Minibinder swaps against a restriction endonuclease S subunit

The target is restriction endonuclease subunit S from Gammaproteobacteria, possibly a single domain of it.

Target sequence: MDFFEVNSGGTPSKSNLDYWNNGNIPWIKSESCNNKPIYSANNFITEIGLKESSAKLLKPKTTLIALVGATIFKTAFLEFTATTNQNIASIKSKVPDAISDKFIFYYITNLYNKLKLEMNDYGMLNLTTLRQFKVPIPSIKEQKRIISILDKFDTLTNSLSDGLPKEIALRQKQYEYYRDLLLGFDN

Starting minibinder: MIKLKFFKNKRGQLVTAIIDGNQTLELMSPPPDPEYIDQVRKVFKKFLPDTADEAMEQYLKFAKENQ

Predicted starting complex, target first:
Amino acid sequence: MDFFEVNSGGTPSKSNLDYWNNGNIPWIKSESCNNKPIYSANNFITEIGLKESSAKLLKPKTTLIALVGATIFKTAFLEFTATTNQNIASIKSKVPDAISDKFIFYYITNLYNKLKLEMNDYGMLNLTTLRQFKVPIPSIKEQKRIISILDKFDTLTNSLSDGLPKEIALRQKQYEYYRDLLLGFDN
Amino acid sequence: MIKLKFFKNKRGQLVTAIIDGNQTLELMSPPPDPEYIDQVRKVFKKFLPDTADEAMEQYLKFAKENQ
Repeated sequence: MDFFEVNSGGTPSKSNLDYWNNGNIPWIKSESCNNKPIYSANNFITEIGLKESSAKLLKPKTTLIALVGATIFKTAFLEFTATTNQNIASIKSKVPDAISDKFIFYYITNLYNKLKLEMNDYGMLNLTTLRQFKVPIPSIKEQKRIISILDKFDTLTNSLSDGLPKEIALRQKQYEYYRDLLLGFDN
Repeated sequence: MIKLKFFKNKRGQLVTAIIDGNQTLELMSPPPDPEYIDQVRKVFKKFLPDTADEAMEQYLKFAKENQ
């Protein structure tokens, strides 16, 4: 039994314009994975493109992680209904009232950013590796506390518009330090 | 077959582990209160639907013995 819903996406045949022209179904590529929530897409597929490909329709509150490419190991938190290409894995809680999807987003983001720092030549990530990690789940109160703290850092980082590079870099380092501290669970 | 294990980790935290082959879900227990007990019950009902009441009994025994 899988404790989480874990899938990969698909790319409808690009030579069949019926899969793309006038499409209204968001289709996410790994370049959108920048360790942040996403609220829109730059690419779209049609209903026929969805039906006749390996693309899968994903619910809001789904964690995306890039499996290859320049953004490998980076995540996104999907805030709308969408599909993805084959180079993105999706992870969603089966029990969101007890295992928060936003907590999973932050946990996965911290875990895989640490793995990337420890690996020199890792060129791709696969679903088997994603399914084998132990996932520590604190109380829902603690999940909410961690989410609240990390959301505040994300909001502060995004609200800095005046371009003091040292101050922005400091807050990003503080965010990463507290994310690792708050999400560091022991076996 | 899904297995339950109860143990203290290296930091002294109480852990309830739900194990299915190579996959493990670890619930990191605070001192239990009604809200946390309800959270544990929801997880057991989802992943152990036929034995959730037995799993809860085991969890509550473990939690009581380690207060």

All structures here are modeled, and every statement about binding is a prediction drawn from them, not a measurement.

The first mutant is F7→Y + Q58→R, in the binder's first strand and second helix, where neither residue steadily touches the target. Predicted binding is stronger, and this becomes the baseline. The new side chains make no steady contact either, so the interface does not explain the gain.

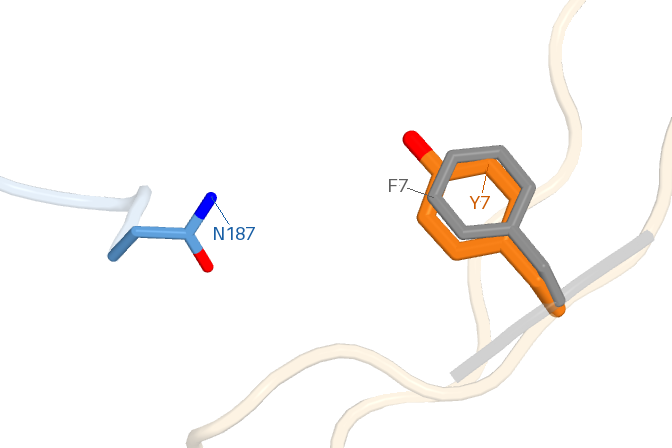
F7→Y near target N187, with the old side chain gray, the new one orange and target residues blue. In every panel, a dashed line is a polar contact in that particular model; some don't hold up in repeat predictions, and the text doesn't count them.

N22→Q + K42→F changes a loop residue resting on target Q132 and a first-helix lysine that grazes target V95, D97 and A98. The pair is expected to hurt. Q22 keeps its contact and F42 packs against all three residues, but binder M28 loses its backbone hydrogen bond to target I137. The ring may shift the binder's third strand along the target.

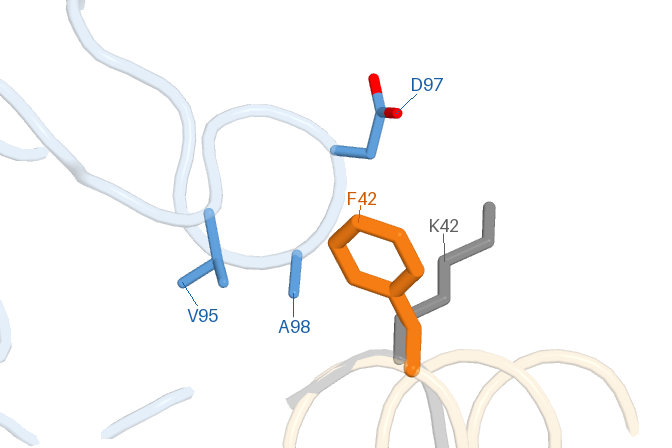
K42→F with target V95, D97 and A98.

In I2→P + N66→Q, the loop isoleucine lies against target M1, while N66, in the second helix, has no steady partner. Predicted affinity rises, and both swaps join the baseline. P2 still meets M1 and Q66 stays clear of the target. Proline may stiffen the binder's N-terminus, though neither swap is isolated.

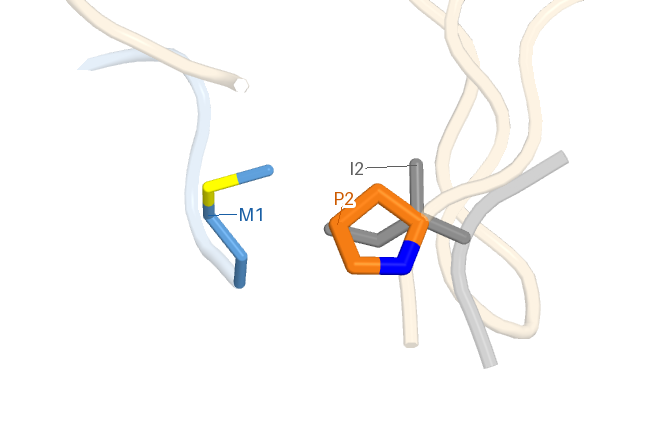
I2→P beside target M1.

L25→Y + F47→Y alters third-strand L25, which sits on target F3, F4 and I99, and first-helix F47, which covers target M1, F3, K94 and V95. This mutant is far inferior by the score, with no reliable bound arrangement. The largely nonpolar patch probably tolerates added hydroxyls or extra bulk poorly.

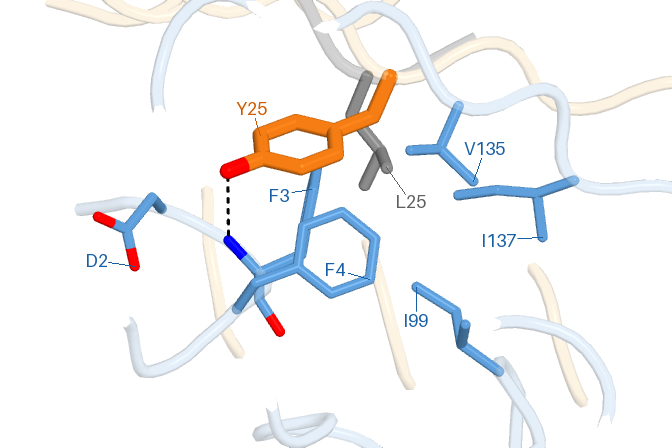
L25→Y among target D2, F3, F4, I99, V135 and I137.

Next comes M28→F + P31→E. Third-strand M28 touches target P136 and I137 and bonds to the I137 backbone, while P31 is a loop residue without steady contacts. Predicted binding is about the same, so the baseline stays. F28 adds a backbone bond to target S139 but stops packing on I137, perhaps an even trade. E31 finds no partner.

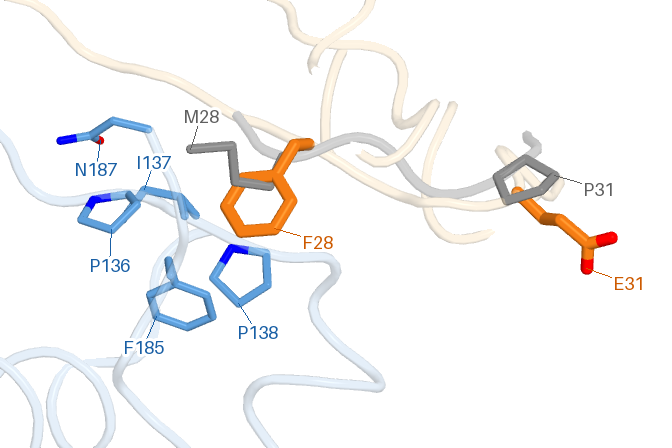
M28→F + P31→E with target P136, I137, P138, F185 and N187.

K8→R + M28→F + K46→Y combines the same methionine swap with changes to first-strand K8, which has no steady contact, and first-helix K46, which lies on target K94 and V95. Predicted affinity falls sharply. F28 packs on target P136 and F185, Y46 keeps the lysine's partners, and binder R11 leaves target D186. Since F28 was tolerated alongside E31, suspicion falls on R8 or Y46.

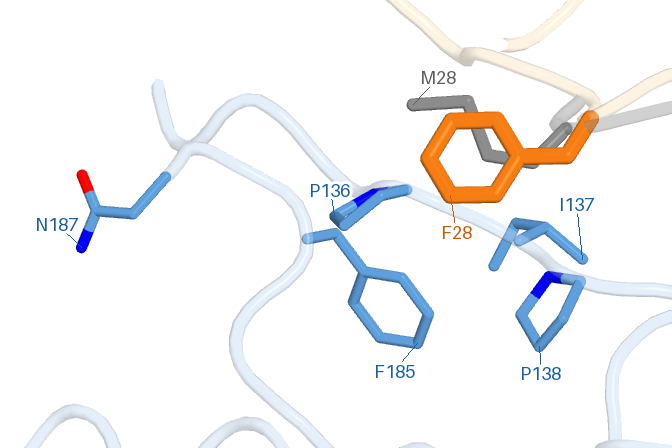
M28→F beside target P136, I137, P138, F185 and N187.

L25→I + E26→H changes adjacent third-strand residues: the leucine on target F3, F4 and I99, and a glutamate that hydrogen-bonds to target N187 and, backbone to backbone, I137. The mutant is predicted to destabilize the complex severely. No dependable pose emerges, possibly because this stretch both fills a hydrophobic patch and aligns the two backbones.

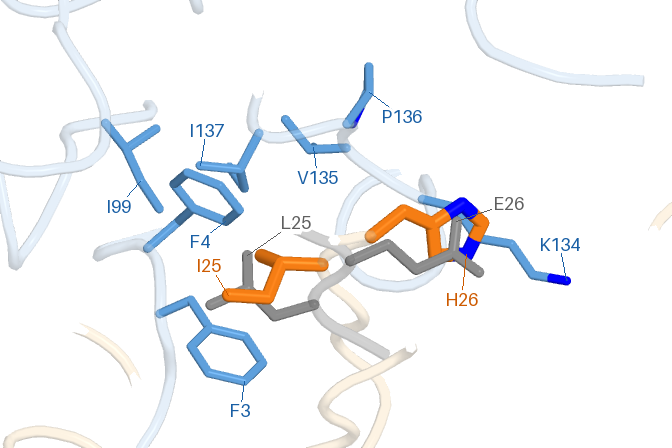
L25→I + E26→H with target F3, F4, I99 and K134 through I137.

In R11→I + D33→Q + K42→I, loop residue R11 rests on target D186, D33 has no steady contact, and K42 brushes target V95, D97 and A98. Predicted binding is weaker. I11 hardly reaches D186, Q33 remains free, and I42 packs on V95 and A98. Losing positive charges near two target aspartates may outweigh the added packing.

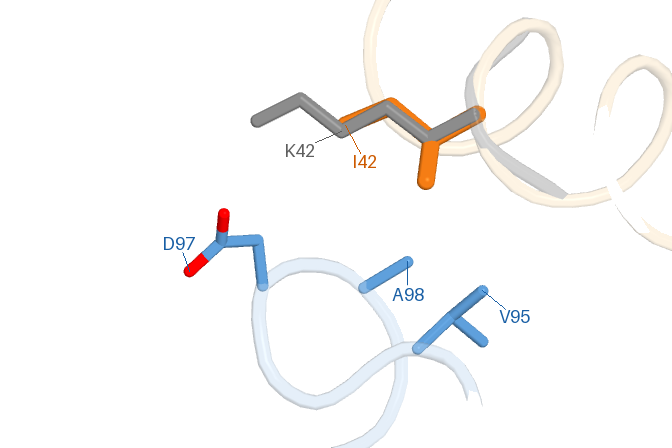
K42→I with target V95, D97 and A98.

D20→A + E26→R + L27→K replaces second-strand D20, which bonds to the target M1 backbone, E26 with its bonds to target I137 and N187, and L27, which leans on I137. Together they are expected to hurt badly, and the model cannot place the binder confidently. Plausible costs include the lost aspartate bond and a charge set against isoleucine.

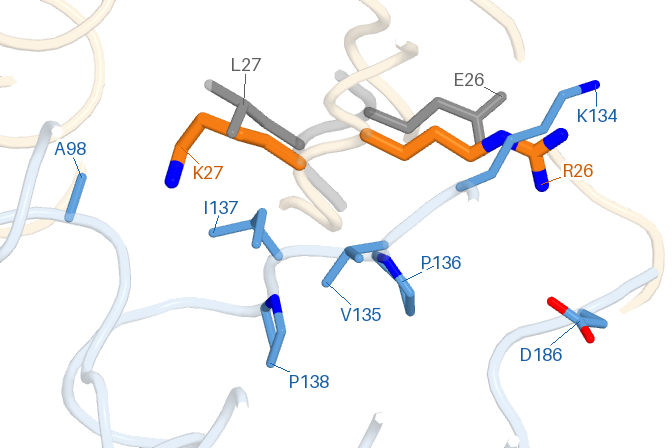
E26→R + L27→K near target A98, K134 through P138, and D186.

L25→I + Q66→N changes the leucine on target F3, F4 and I99 and restores the original asparagine at a position with no steady contact. Predicted affinity drops steeply. I25 holds F3 and F4 but misses I99, and binder P2 and F47 both lose target M1. The grip on the target's N-terminus seems to loosen, though either swap could be responsible.

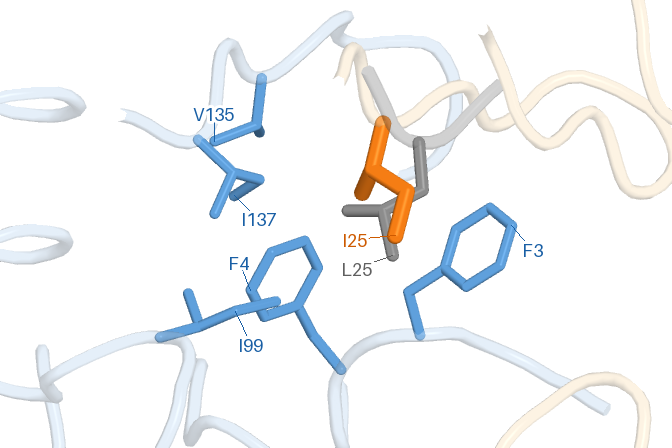
L25→I with target F3, F4, I99, V135 and I137.

M28→F + P31→E + T51→I revisits the methionine on target P136 and I137 and the free proline, adding a loop threonine that also lacks steady contacts. It is superior by the score, and all three swaps are carried forward. F28 now spreads over target P136, I137, P138 and F185, with backbone bonds to I137 and S139. The first two swaps were neutral as a pair, so I51 makes the difference here. It has no steady target contact and may act through the binder's fold.

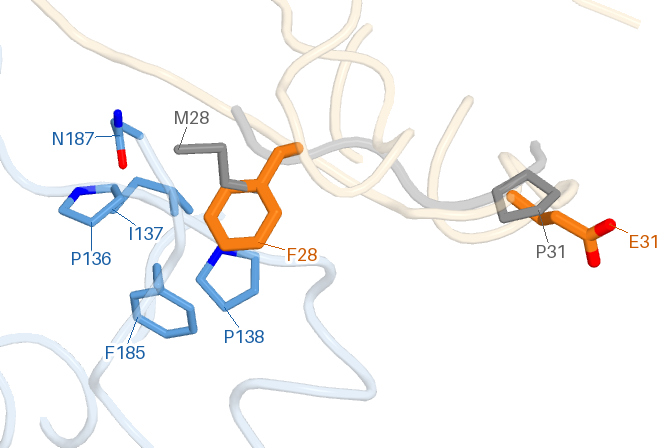
M28→F + P31→E alongside target P136, I137, P138, F185 and N187.

In R11→K + L25→I, the arginine now only skims target G184 and D186, and the leucine still sits on target F3, F4 and I99. Predicted binding is essentially unchanged, and the baseline is kept. K11 grazes D186 and I25 again misses I99, but binder E26 gains a backbone bond to target V135, and binder N9 and F28 reach target N187. These may compensate, so isoleucine at 25 is not always costly.

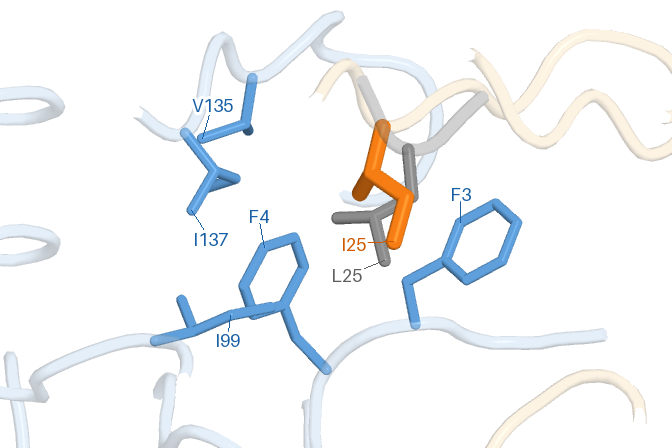
L25→I among target F3, F4, I99, V135 and I137.

Q23→A + E26→Q takes out a third-strand glutamine that hydrogen-bonds to target D2 and touches F3 and R131, and neutralizes the glutamate paired with the target I137 backbone. The mutant is inferior by the score. A23 retains only F3, while Q26 keeps the pairing and touches target K134. The missing D2 bond or the missing charge near K134 could account for it.

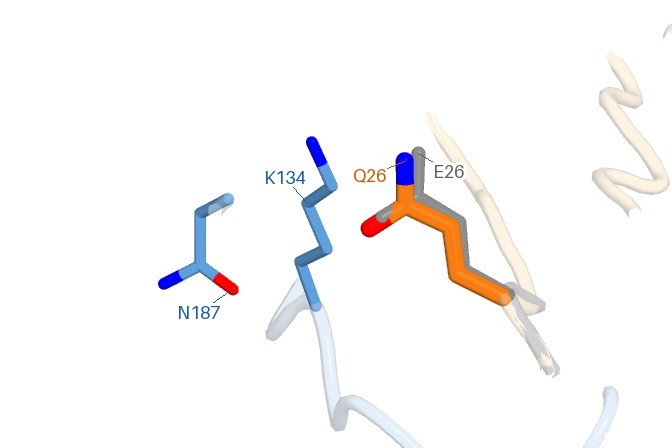
E26→Q with target K134 and N187.

K10→S + E26→H changes a loop lysine just within reach of target N187, along with the glutamate bonded to target I137. Predicted affinity falls. S10 hydrogen-bonds to target D186, and H26 keeps the backbone bond and meets N187, but binder F28 stops packing on target I137 and P138. New contacts with the target's tail may come at the expense of more useful ones.

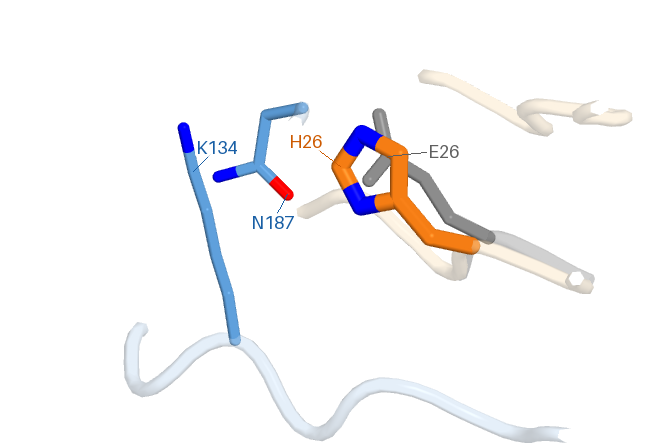
E26→H with target K134 and N187.

E26→L + E35→F replaces two glutamates, one paired with target I137 and one in the first helix resting on target I140. Predicted binding weakens. L26 preserves the pairing and touches target N187, whereas F35 has no steady partner. Both sites lie near target lysines, K134 and K141, which may favor acids over hydrophobic groups.

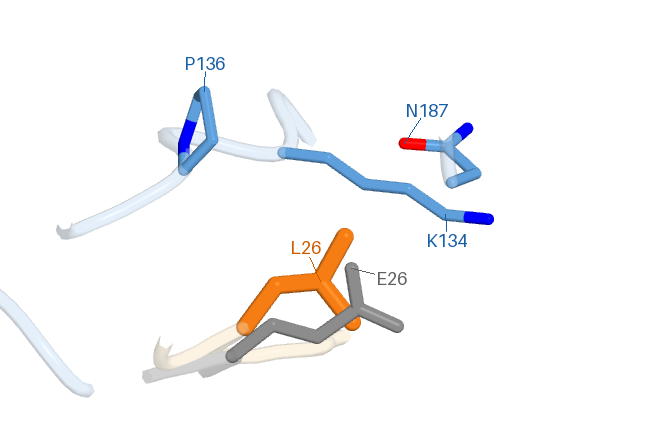
E26→L with target K134, P136 and N187.

N9→Q + E26→F + Q39→I alters first-strand N9, lightly touching target N187, E26 on the target I137 backbone, and first-helix Q39. That glutamine bonds to the backbone of target A98, P138 and I140 and packs on A98, S139 and I140. The trio is predicted to destabilize the complex greatly, leaving no trustworthy pose. Isoleucine cannot make those side-chain hydrogen bonds, a likely contributor.

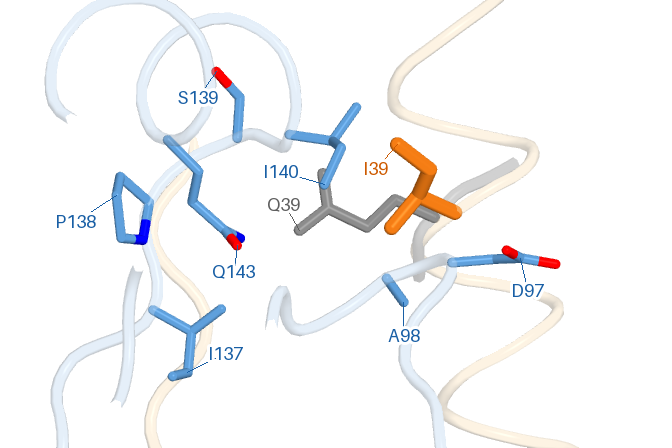
Q39→I, laid onto the baseline's pose, with target D97, A98, I137 through I140, and Q143.

K10→F + N22→Y + E26→D changes the lysine grazing target N187, the asparagine on target Q132 and the glutamate paired with target I137. Predicted binding is much weaker. F10 and Y22 make only slight contact with target D186 and Q132 respectively, D26 keeps the backbone bond, and binder P2 loses target M1. The rings may be poorly suited to these polar neighbors, or aspartate may be too short.

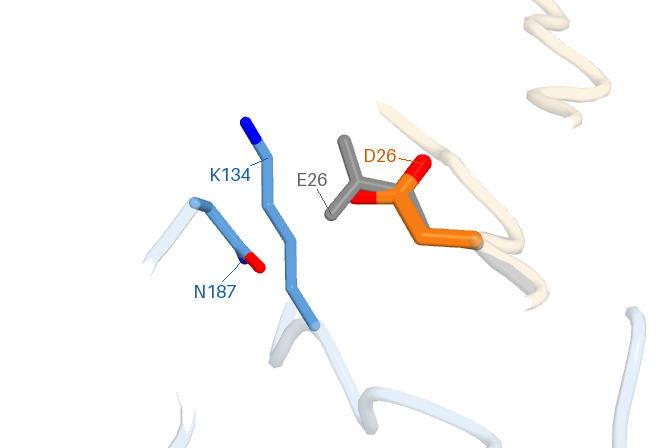
E26→D with target K134 and N187.

The best design overall carries I2→P + F7→Y + M28→F + P31→E + T51→I + Q58→R + N66→Q. It is far superior to the start by the score, and its interface is modeled with confidence.

Final sequence: MPKLKFYKNKRGQLVTAIIDGNQTLELFSPEPDPEYIDQVRKVFKKFLPDIADEAMERYLKFAKEQQ

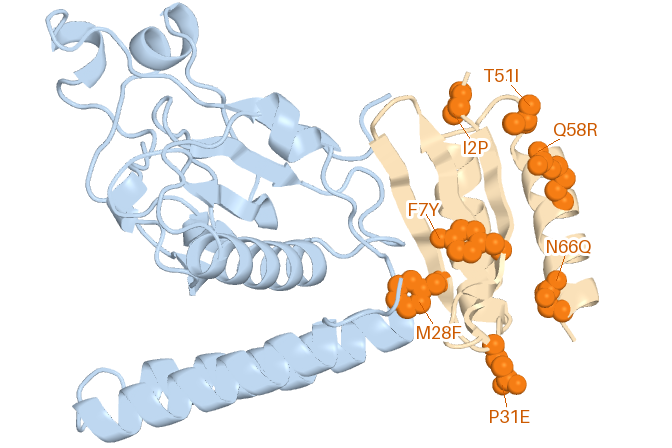
The final complex, with the target pale blue, the binder pale orange and side chains that differ from the start as orange spheres.

The predictions favor a binder strand that pairs with the target backbone at I137 and S139 and lays nonpolar side chains beside it. Binder L25 fills the patch at target F3, F4 and I99, L27 meets I137, and F28 covers P136 through P138 and F185. Binder F47 and P2 add hydrophobic cover around target M1. The polar contacts to preserve are binder Q39 to the backbone of target A98, P138 and I140, Q23 to target D2, and D20 to target M1. Glutamate is preferred at binder 26, where every replacement came in a mutant with weaker predicted binding, though never alone.

The models argue against tyrosines at binder 25 and 47 together, hydrophobic replacements for K42 or Q39, and a charge at 27, with the caveat that these swaps all came in combinations. Extra contacts alone do not ensure stronger predicted binding, and positions away from the interface, such as binder 51, are worth exploring.